Stepwise Mutation of an Antibody Fv Against Bacterial Thioredoxin

The target is thioredoxin from bacteria, a small protein that reduces disulfide bonds in other proteins. The binder is an antibody Fv, a heavy-chain and a light-chain variable domain. Each chain is numbered sequentially from its first residue.

Target sequence: MVQLTRENFDEEVTEAVGRVLVDFWGPGCGPCRVMESVLEAVAARHPEVKVAQLDVAEHPDIAWAFRIVSVPTLLLFRDGVPVGEIVGAVPASRVEKLLAAA

Starting design: VH: EVQLVESGGGLVQPGGSLRLSCAASGFSIGFDIAHWVRQAPGKGLEWVASIRIFKDHTYYADSVKGRFTISADTSKNTAYLQMNSLRAEDTAVYYCARNSIKEKGYWGQGTLVTVSS VL: DIQMTQSPSSLSASVGDRVTITCRASQREYDFSYLAWYQQKPGKAPKLLIYSDNFHQSGVPSRFSGSRSGTDFTLTISSLQPEDFATYYCQQLQLGGRQTFGQGTKVEIK

Modelled complex:
Amino acid sequence: MVQLTRENFDEEVTEAVGRVLVDFWGPGCGPCRVMESVLEAVAARHPEVKVAQLDVAEHPDIAWAFRIVSVPTLLLFRDGVPVGEIVGAVPASRVEKLLAAA
Amino acid sequence: EVQLVESGGGLVQPGGSLRLSCAASGFSIGFDIAHWVRQAPGKGLEWVASIRIFKDHTYYADSVKGRFTISADTSKNTAYLQMNSLRAEDTAVYYCARNSIKEKGYWGQGTLVTVSS
Amino acid sequence: DIQMTQSPSSLSASVGDRVTITCRASQREYDFSYLAWYQQKPGKAPKLLIYSDNFHQSGVPSRFSGSRSGTDFTLTISSLQPEDFATYYCQQLQLGGRQTFGQGTKVEIK
């Protein structure tokens, strides 16, 4: 999975063509670890989708711009624009539904 | 250039309704977050409501929950605040503010709402 | 529910003075709450200065800085200028998407 920073966010997400699924996570978050495992499985089944992560403690400026108020939060981007959101840890089937709708 | 223009303010009696508009130009309001913030005469800033426009995820201050509804119409590039059951304490200048990755910290000039008998 | 207490409510200072404004959160529910600072001049809409505790909005002079220590957030103006006459507000984004402004600090230049 791609590790996002303030230096690469535009190249990897906002300027990217296609779908990018961004996992906003934080240290000391048990549900975030569960969600990481789910996303590894989803990424394996969907090689056309870029799956990326952002640490909200390291990059609070980006999290603020998207008003991330709890972790984990997934945002789905299409062609650099947010098109979907899931708050909290969910089964892969819920992530699959989000992807199918985009 | 990015501009936000609020409209729909005016004088209304207690218990009345108004609908405020925030028209955007110079950018699309597609998947942005819009905010309404108010300021009573001589007072500080008070957040009122926010919407994540594409998903219609809405957030309200306790003082307005159940009375105000924030919404957006992306085809008109406009956000709205429907204000019902208005009270004297709702008298304020109402500002629209927008945030996106590229357009942080944009505010309109405000529209005055006066609730008085 | 988190309350933001901003202090002082007003101050007077001379050009060139160092000015410090503090916002205190009553409690935090998680470690990554976010704070912004706004400047408002009479008759004008607020202007974003600092976001995410200490990041500058484009065009904001380097004399403005933000910092955090626990639940205390500070805006510092290192050398006050005549154009810095304004009221300053902090804003916190809280759990559940709620946003809270401080009561404001009026800065008067002598």

Every structure and every effect described here is computed, resting on how a structure prediction model rates the interface; nothing was measured.

In the starting model, the binder covers a helix and neighbouring loops and strands of the target. Heavy-chain Ile101 in CDR-H3 lies against target Phe9, Ala65 and Phe66. Heavy-chain Arg52 forms a salt bridge with target Glu85, and heavy-chain His35 hydrogen-bonds to target Arg67. On the other side, light-chain Tyr34, Tyr51 and Phe55 gather around target Pro60, Asp61 and Trp64. Each step below mutates the current template, meaning the best design so far.

1. Light-chain Y51E: a worse binder, by prediction. The template stays unchanged. Tyr51 is a framework residue next to CDR-L2, and its ring lies against target Asp61 and Trp64. The model does not place Glu51 reliably, so its contacts cannot be read. A likely reason is charge: glutamate brings a negative group towards the negative Asp61 and gives up the aromatic ring.

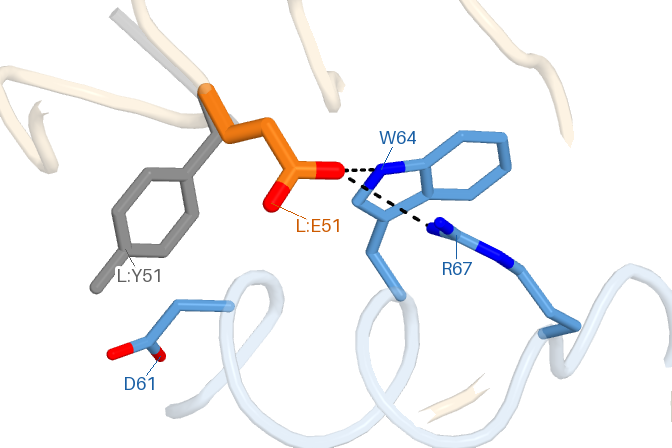
Light-chain Y51E near target Asp61, Trp64 and Arg67, with the old side chain in gray, the new one in orange and the target in blue. Each close-up shows one of several predicted models, with close polar atoms joined by dashes; a bond that most other predictions lack is treated as absent in the text.

2. The trio of heavy-chain F31Y, heavy-chain N99D and light-chain F55L is likely a setback, and the template is kept. Phe31 (CDR-H1) touches target Val81 and Pro82, Asn99 (CDR-H3) makes only slight contact with Trp64 and Arg67, and Phe55 (CDR-L2) covers Arg6, Pro60 and Asp61. None of the three replacements is placed with confidence. The contacts therefore offer no explanation, and the loss cannot be assigned to any one mutation.

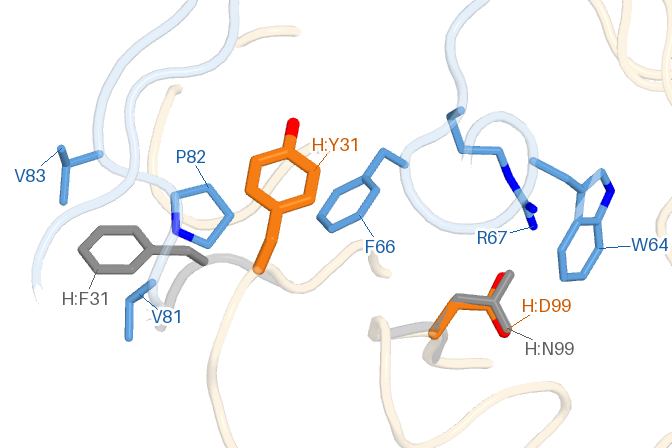
Heavy-chain F31Y and N99D, laid onto the earlier design's pose, near target Trp64, Phe66, Arg67, Val81, Pro82 and Val83.

3. The heavy-chain F54I substitution is predicted to be neutral with respect to affinity for the target, so the template does not change. Phe54, in CDR-H2, rests against target Val83. Ile54 instead meets the neighbouring Pro82 and Gly84. One greasy side chain replaces another on a largely nonpolar strand, which probably explains why little is gained or lost.

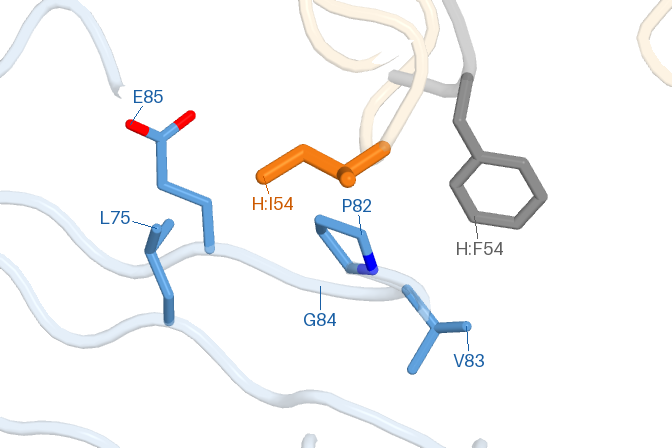
Heavy-chain F54I near target Leu75, Pro82, Val83, Gly84 and Glu85.

4. The heavy-chain N99T variant's engagement with the target likely intensifies, and Thr99 enters the template. Asn99 in CDR-H3 had only grazed target Trp64 and Arg67. Thr99 packs against Trp64, Ala65 and Arg67 and also hydrogen-bonds to Arg67. Threonine carries both a methyl and a hydroxyl group, a mix that plausibly suits a spot with nonpolar and polar neighbours.

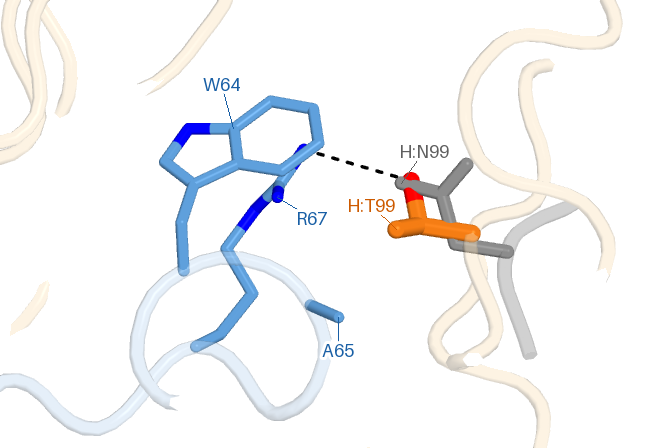
Heavy-chain N99T near target Trp64, Ala65 and Arg67.

5. Light-chain variant D31Y is predicted to be affinity-lowering, and the template keeps Asp31. This CDR-L1 residue has no lasting contact with the target. Tyr31 gains some, with a hydrogen bond to the backbone of target Pro27 and packing against Val71, while neighbouring light-chain Phe32 loses its contact with Val56. That one lost contact hardly accounts for the result, which remains largely unexplained.

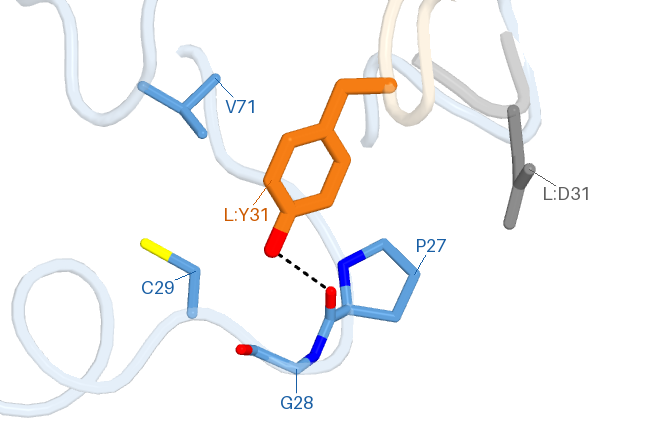
Light-chain D31Y, with the old binder laid onto the new pose, near target Pro27, Gly28, Cys29 and Val71.

6. With heavy-chain I101S, the predicted affinity of the binder for the target falls sharply. The template retains Ile101, a CDR-H3 residue that now sits against target Ile62 and Phe66. Ser101 has no dependable placement in the model. Serine is small and polar, so it probably cannot fill the greasy space that isoleucine occupies.

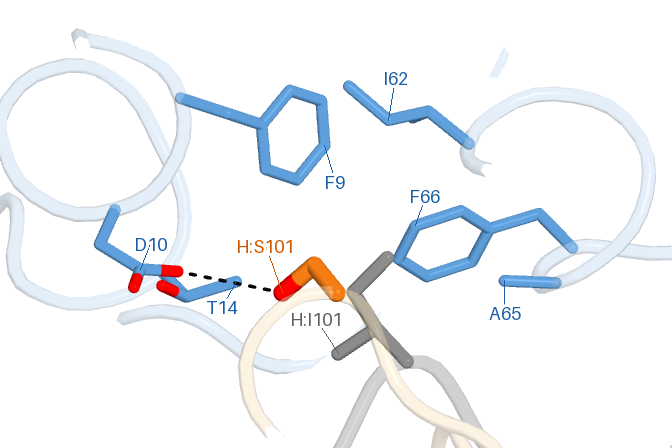
Heavy-chain I101S near target Phe9, Asp10, Thr14, Ile62, Ala65 and Phe66.

7. Heavy-chain I33V: a worse binder, the model predicts, and the template stands. Ile33 in CDR-H1 contacts target Phe66 and Arg67, whereas Val33 reaches only Arg67. Heavy-chain Phe54 also loses its contact with Glu85. Valine is one carbon shorter than isoleucine, and the likely cost is that it fills less of the space here.

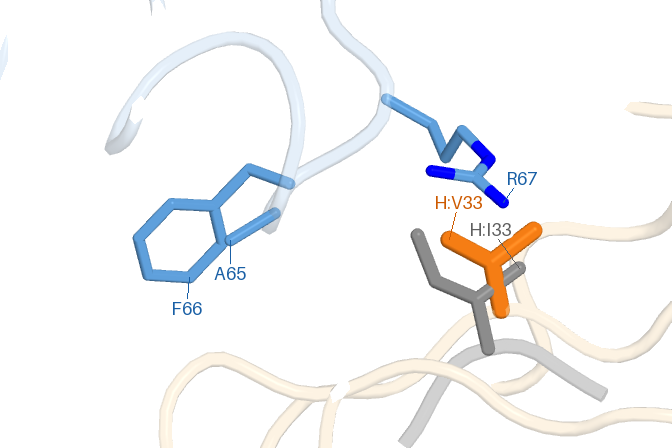
Heavy-chain I33V near target Ala65, Phe66 and Arg67.

8. Light-chain Y51L is likely a severe setback, so Tyr51 stays in the template. Leu51 still touches target Asp61 and Trp64, just as tyrosine does. Elsewhere, heavy-chain Thr99 loses its packing against Arg67, and light-chain Ser52 loses its hydrogen bond to the backbone of Pro60. Since leucine keeps the same neighbours, the missing aromatic ring is the likelier problem beside Trp64.

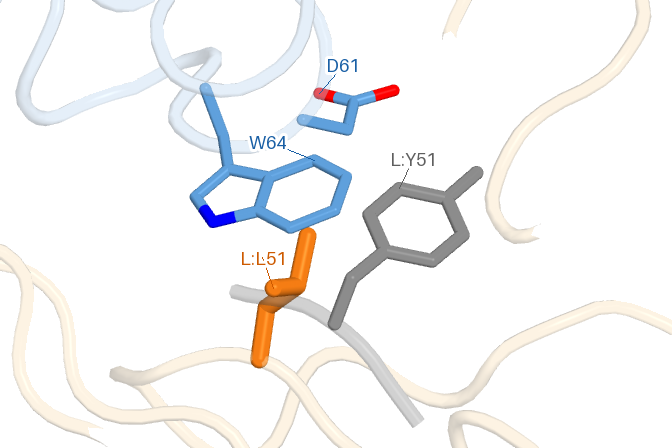
Light-chain Y51L near target Asp61 and Trp64.

9. The heavy-chain K55L substitution is predicted to enhance affinity for the target by a large margin, and Leu55 joins the template. Lys55 in CDR-H2 had no lasting contact. Leu55 packs against target Pro82, Val83 and Gly84. Heavy-chain Lys102 also gains a salt bridge with Glu15, although heavy-chain Arg52 and Phe54 give up their packing against Glu85. A nonpolar side chain probably suits this nonpolar strand better than a charged one.

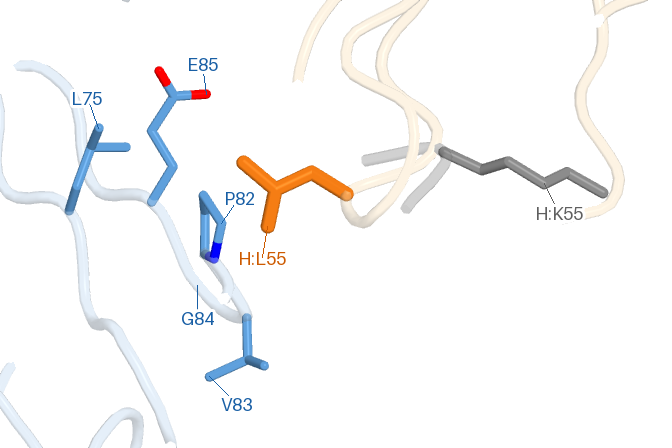
Heavy-chain K55L, with the old binder laid onto the new pose, near target Leu75, Pro82, Val83, Gly84 and Glu85.

10. The heavy-chain K102W variant's engagement with the target likely fades badly, and the template holds on to Lys102. This CDR-H3 lysine pairs with target Glu15. Trp102 instead hydrogen-bonds to Asp10 and packs against Asp10 and Thr14, while heavy-chain Thr99 loses its hydrogen bond to Arg67. A positive charge probably suits this acidic patch better than a bulky neutral ring.

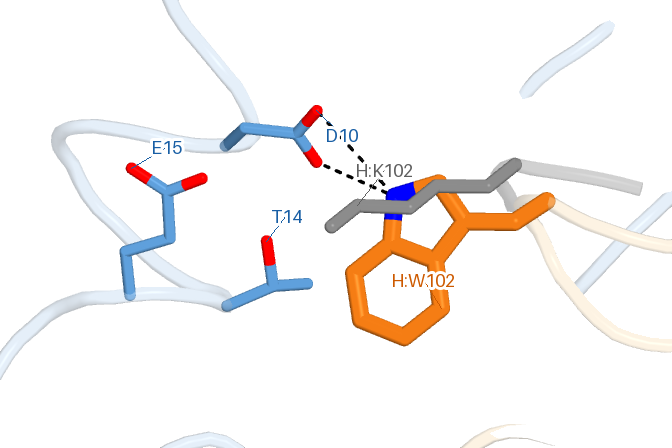
Heavy-chain K102W near target Asp10, Thr14 and Glu15.

11. The light-chain variant combining Y51F, S52F and L93P is predicted to be strongly affinity-lowering, and the template is untouched. Phe51 keeps Asp61 and Trp64 and adds Pro60. Phe52 (CDR-L2) gains Ala63 and Trp64 but loses the hydrogen bond from Ser52 to the Pro60 backbone. Pro93 (CDR-L3) trades Val69 for Trp64. Across the interface, heavy-chain His57 lets go of Glu85. Losing polar contacts may matter, but the three mutations cannot be separated.

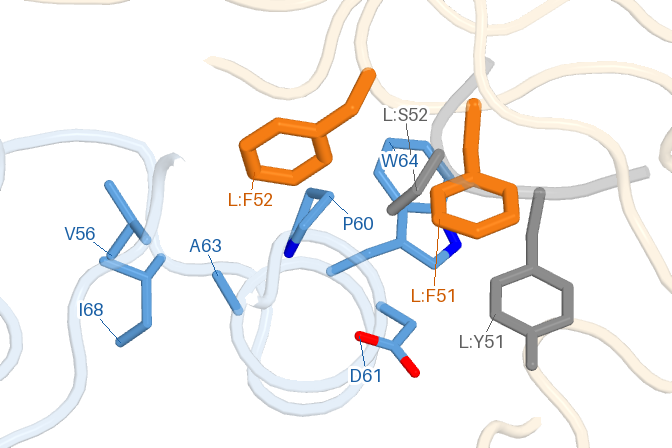
Light-chain S52F and Y51F near target Val56, Pro60, Asp61, Ala63, Trp64 and Ile68.

12. With heavy-chain I33W and I101L plus light-chain F55N, the predicted affinity of the binder for the target stays where it was, and so does the template. Trp33 meets Arg67 but not Phe66. Leu101 keeps Phe9 and Ile62 but also misses Phe66. Asn55 is left with a faint touch on Asp61, and the Lys102 salt bridge with Glu15 disappears. Gains and losses may be cancelling out, though the contacts cannot show which mutation does what.

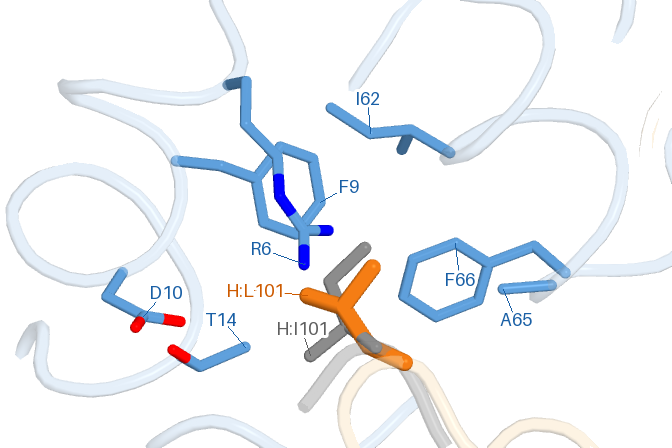
Heavy-chain I101L near target Arg6, Phe9, Asp10, Thr14, Ile62, Ala65 and Phe66.

13. Heavy-chain I33W, F54H and I101L together: a better binder, by prediction, and all three enter the template. Trp33 contacts Arg67, His54 keeps the contact with Val81 that Phe54 had, and Leu101 covers Phe9, Ile62, Ala65 and Phe66. Heavy-chain Thr99 loses its hydrogen bond to Arg67. The broader nonpolar cover from Leu101 may help, but no single mutation can claim the gain.

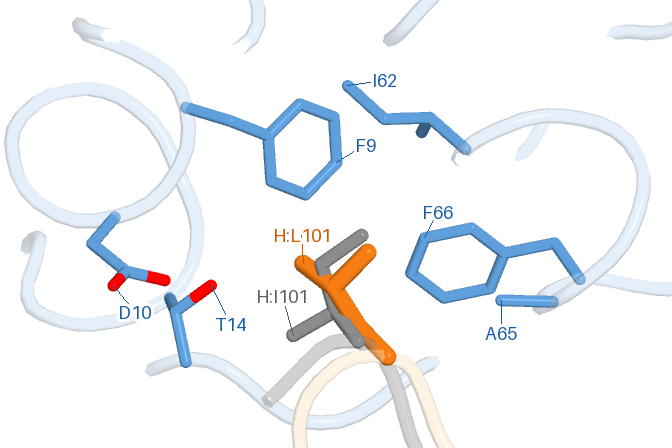
Heavy-chain I101L near target Phe9, Asp10, Thr14, Ile62, Ala65 and Phe66.

14. The set of heavy-chain K102W, light-chain E29N and light-chain Y34N is likely a serious setback, and none of it is carried forward. Trp102 touches Arg6, Asp10 and Ile62 and hydrogen-bonds to Asp10. Residue 29 (CDR-L1) has no lasting contact before or after. Tyr34 (CDR-L1) had covered Pro60, Ala63 and Trp64, while Asn34 only brushes Trp64 and Val69. The lost tyrosine ring probably contributes, but its share is unknown.

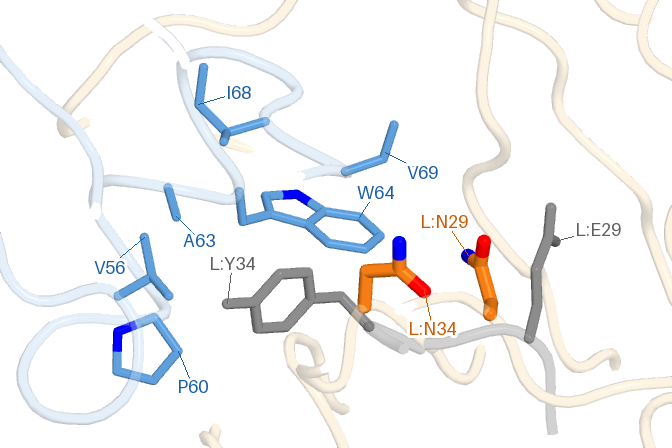
Light-chain Y34N and E29N near target Val56, Pro60, Ala63, Trp64, Ile68 and Val69.

15. The light-chain D31Y substitution, now tried on the newer template, is predicted to reduce affinity for the target, so Asp31 remains. Tyr31 again hydrogen-bonds to the backbone of Pro27 and this time packs against Cys29 and Val71. Light-chain Gln99 loses its hydrogen bond to Arg67. As before, the added contacts bring no predicted benefit, and the contacts do not fully explain why.

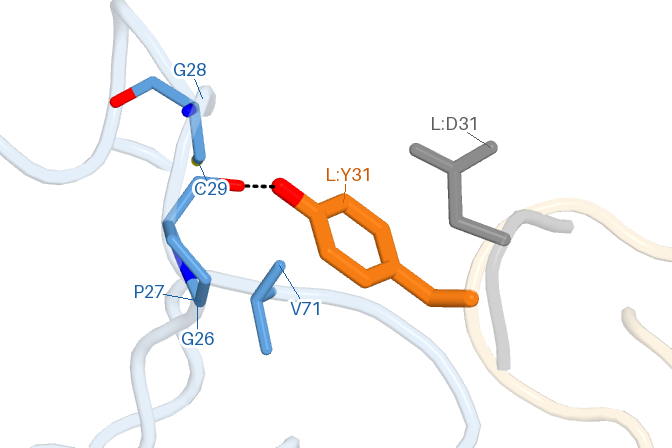
Light-chain D31Y near target Gly26, Pro27, Gly28, Cys29 and Val71.

16. The heavy-chain K102W variant's engagement with the target likely fades, here as a lone mutation on the newer template, which keeps Lys102. In this template the lysine has no lasting contact, so a lost salt bridge cannot be the cause. Trp102 packs against and hydrogen-bonds to Asp10, yet light-chain Tyr34 loses Pro60, Ala63 and Trp64, gaining only Val69. Losing a positive charge near acidic residues remains a plausible factor.

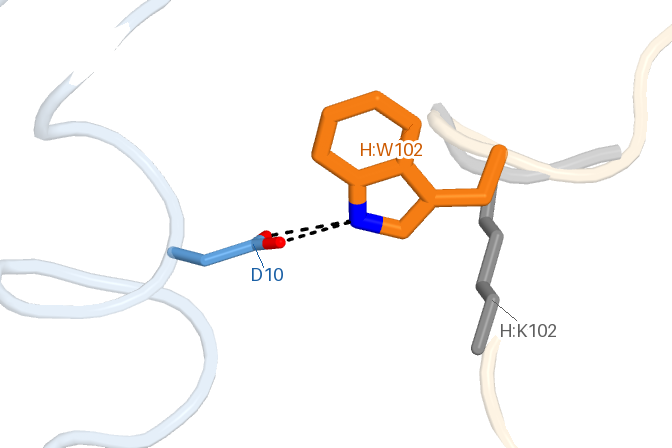
Heavy-chain K102W near target Asp10.

17. Light-chain variant F55N is predicted to be strongly affinity-lowering, and the template retains Phe55. Phe55 rests against Pro60 and Asp61, while Asn55 has only a weak touch on Asp61. Light-chain Phe32 also loses Val69, and Gln99 loses its hydrogen bond to Arg67. A small polar side chain probably cannot replace the ring beside Pro60. In step 12 the same mutation came with two others that may have masked its cost.

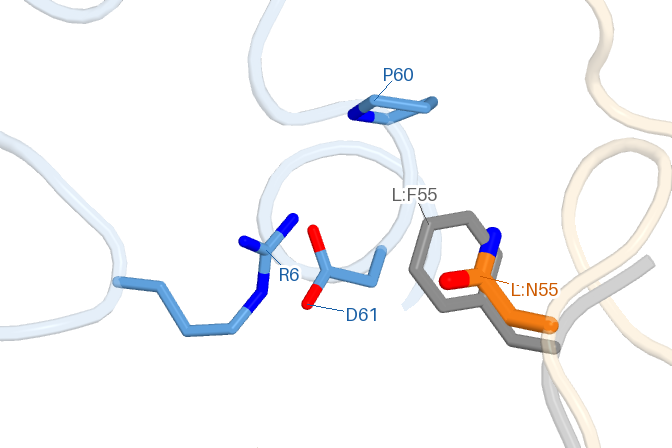
Light-chain F55N near target Arg6, Pro60 and Asp61.

The best design overall is the template from step 13, which carries heavy-chain I33W, F54H, K55L, N99T and I101L. It is predicted to bind far better than the start.

Final design: VH: EVQLVESGGGLVQPGGSLRLSCAASGFSIGFDWAHWVRQAPGKGLEWVASIRIHLDHTYYADSVKGRFTISADTSKNTAYLQMNSLRAEDTAVYYCARTSLKEKGYWGQGTLVTVSS VL: DIQMTQSPSSLSASVGDRVTITCRASQREYDFSYLAWYQQKPGKAPKLLIYSDNFHQSGVPSRFSGSRSGTDFTLTISSLQPEDFATYYCQQLQLGGRQTFGQGTKVEIK

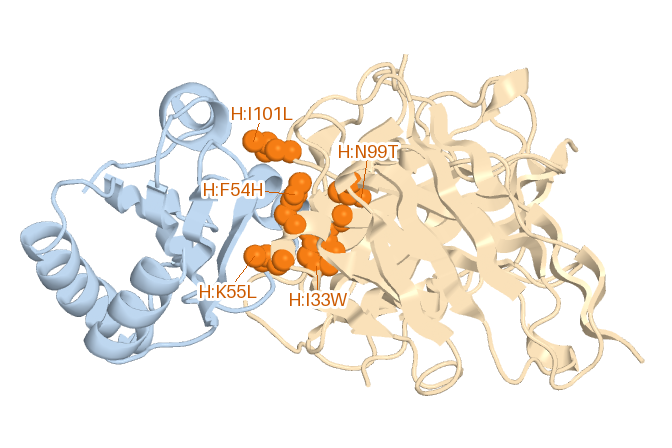
The whole final complex, with the target in pale blue, the binder in pale orange and the side chains that differ from the start as orange spheres.

What does this target want from a binder? The predictions favor nonpolar side chains where the surface is nonpolar. Heavy-chain position 55 wants a residue like leucine against Pro82, Val83 and Gly84. Position 101 wants a sizeable nonpolar residue near Phe9, Ile62 and Phe66, and serine is best avoided; leucine appears in the best design, but was never tested alone. Position 33 disfavors trimming to valine, while tryptophan is supported only in combination. Position 54 tolerates isoleucine, and histidine's own effect is unknown.

Heavy-chain position 99 favors threonine, small and part polar, near Trp64 and Arg67. Position 102 is better left as lysine than changed to tryptophan, even when the lysine makes no lasting contact.

On the light chain, the predictions favor aromatic rings around Pro60, Asp61 and Trp64. Tyrosine at 51 should not become glutamate or leucine, and phenylalanine at 55 should not become asparagine. Tyrosine at 34 looks valuable too, though its replacement was tested only alongside others. Aspartate at 31 is best kept, a reminder that extra contacts do not guarantee a better predicted binder.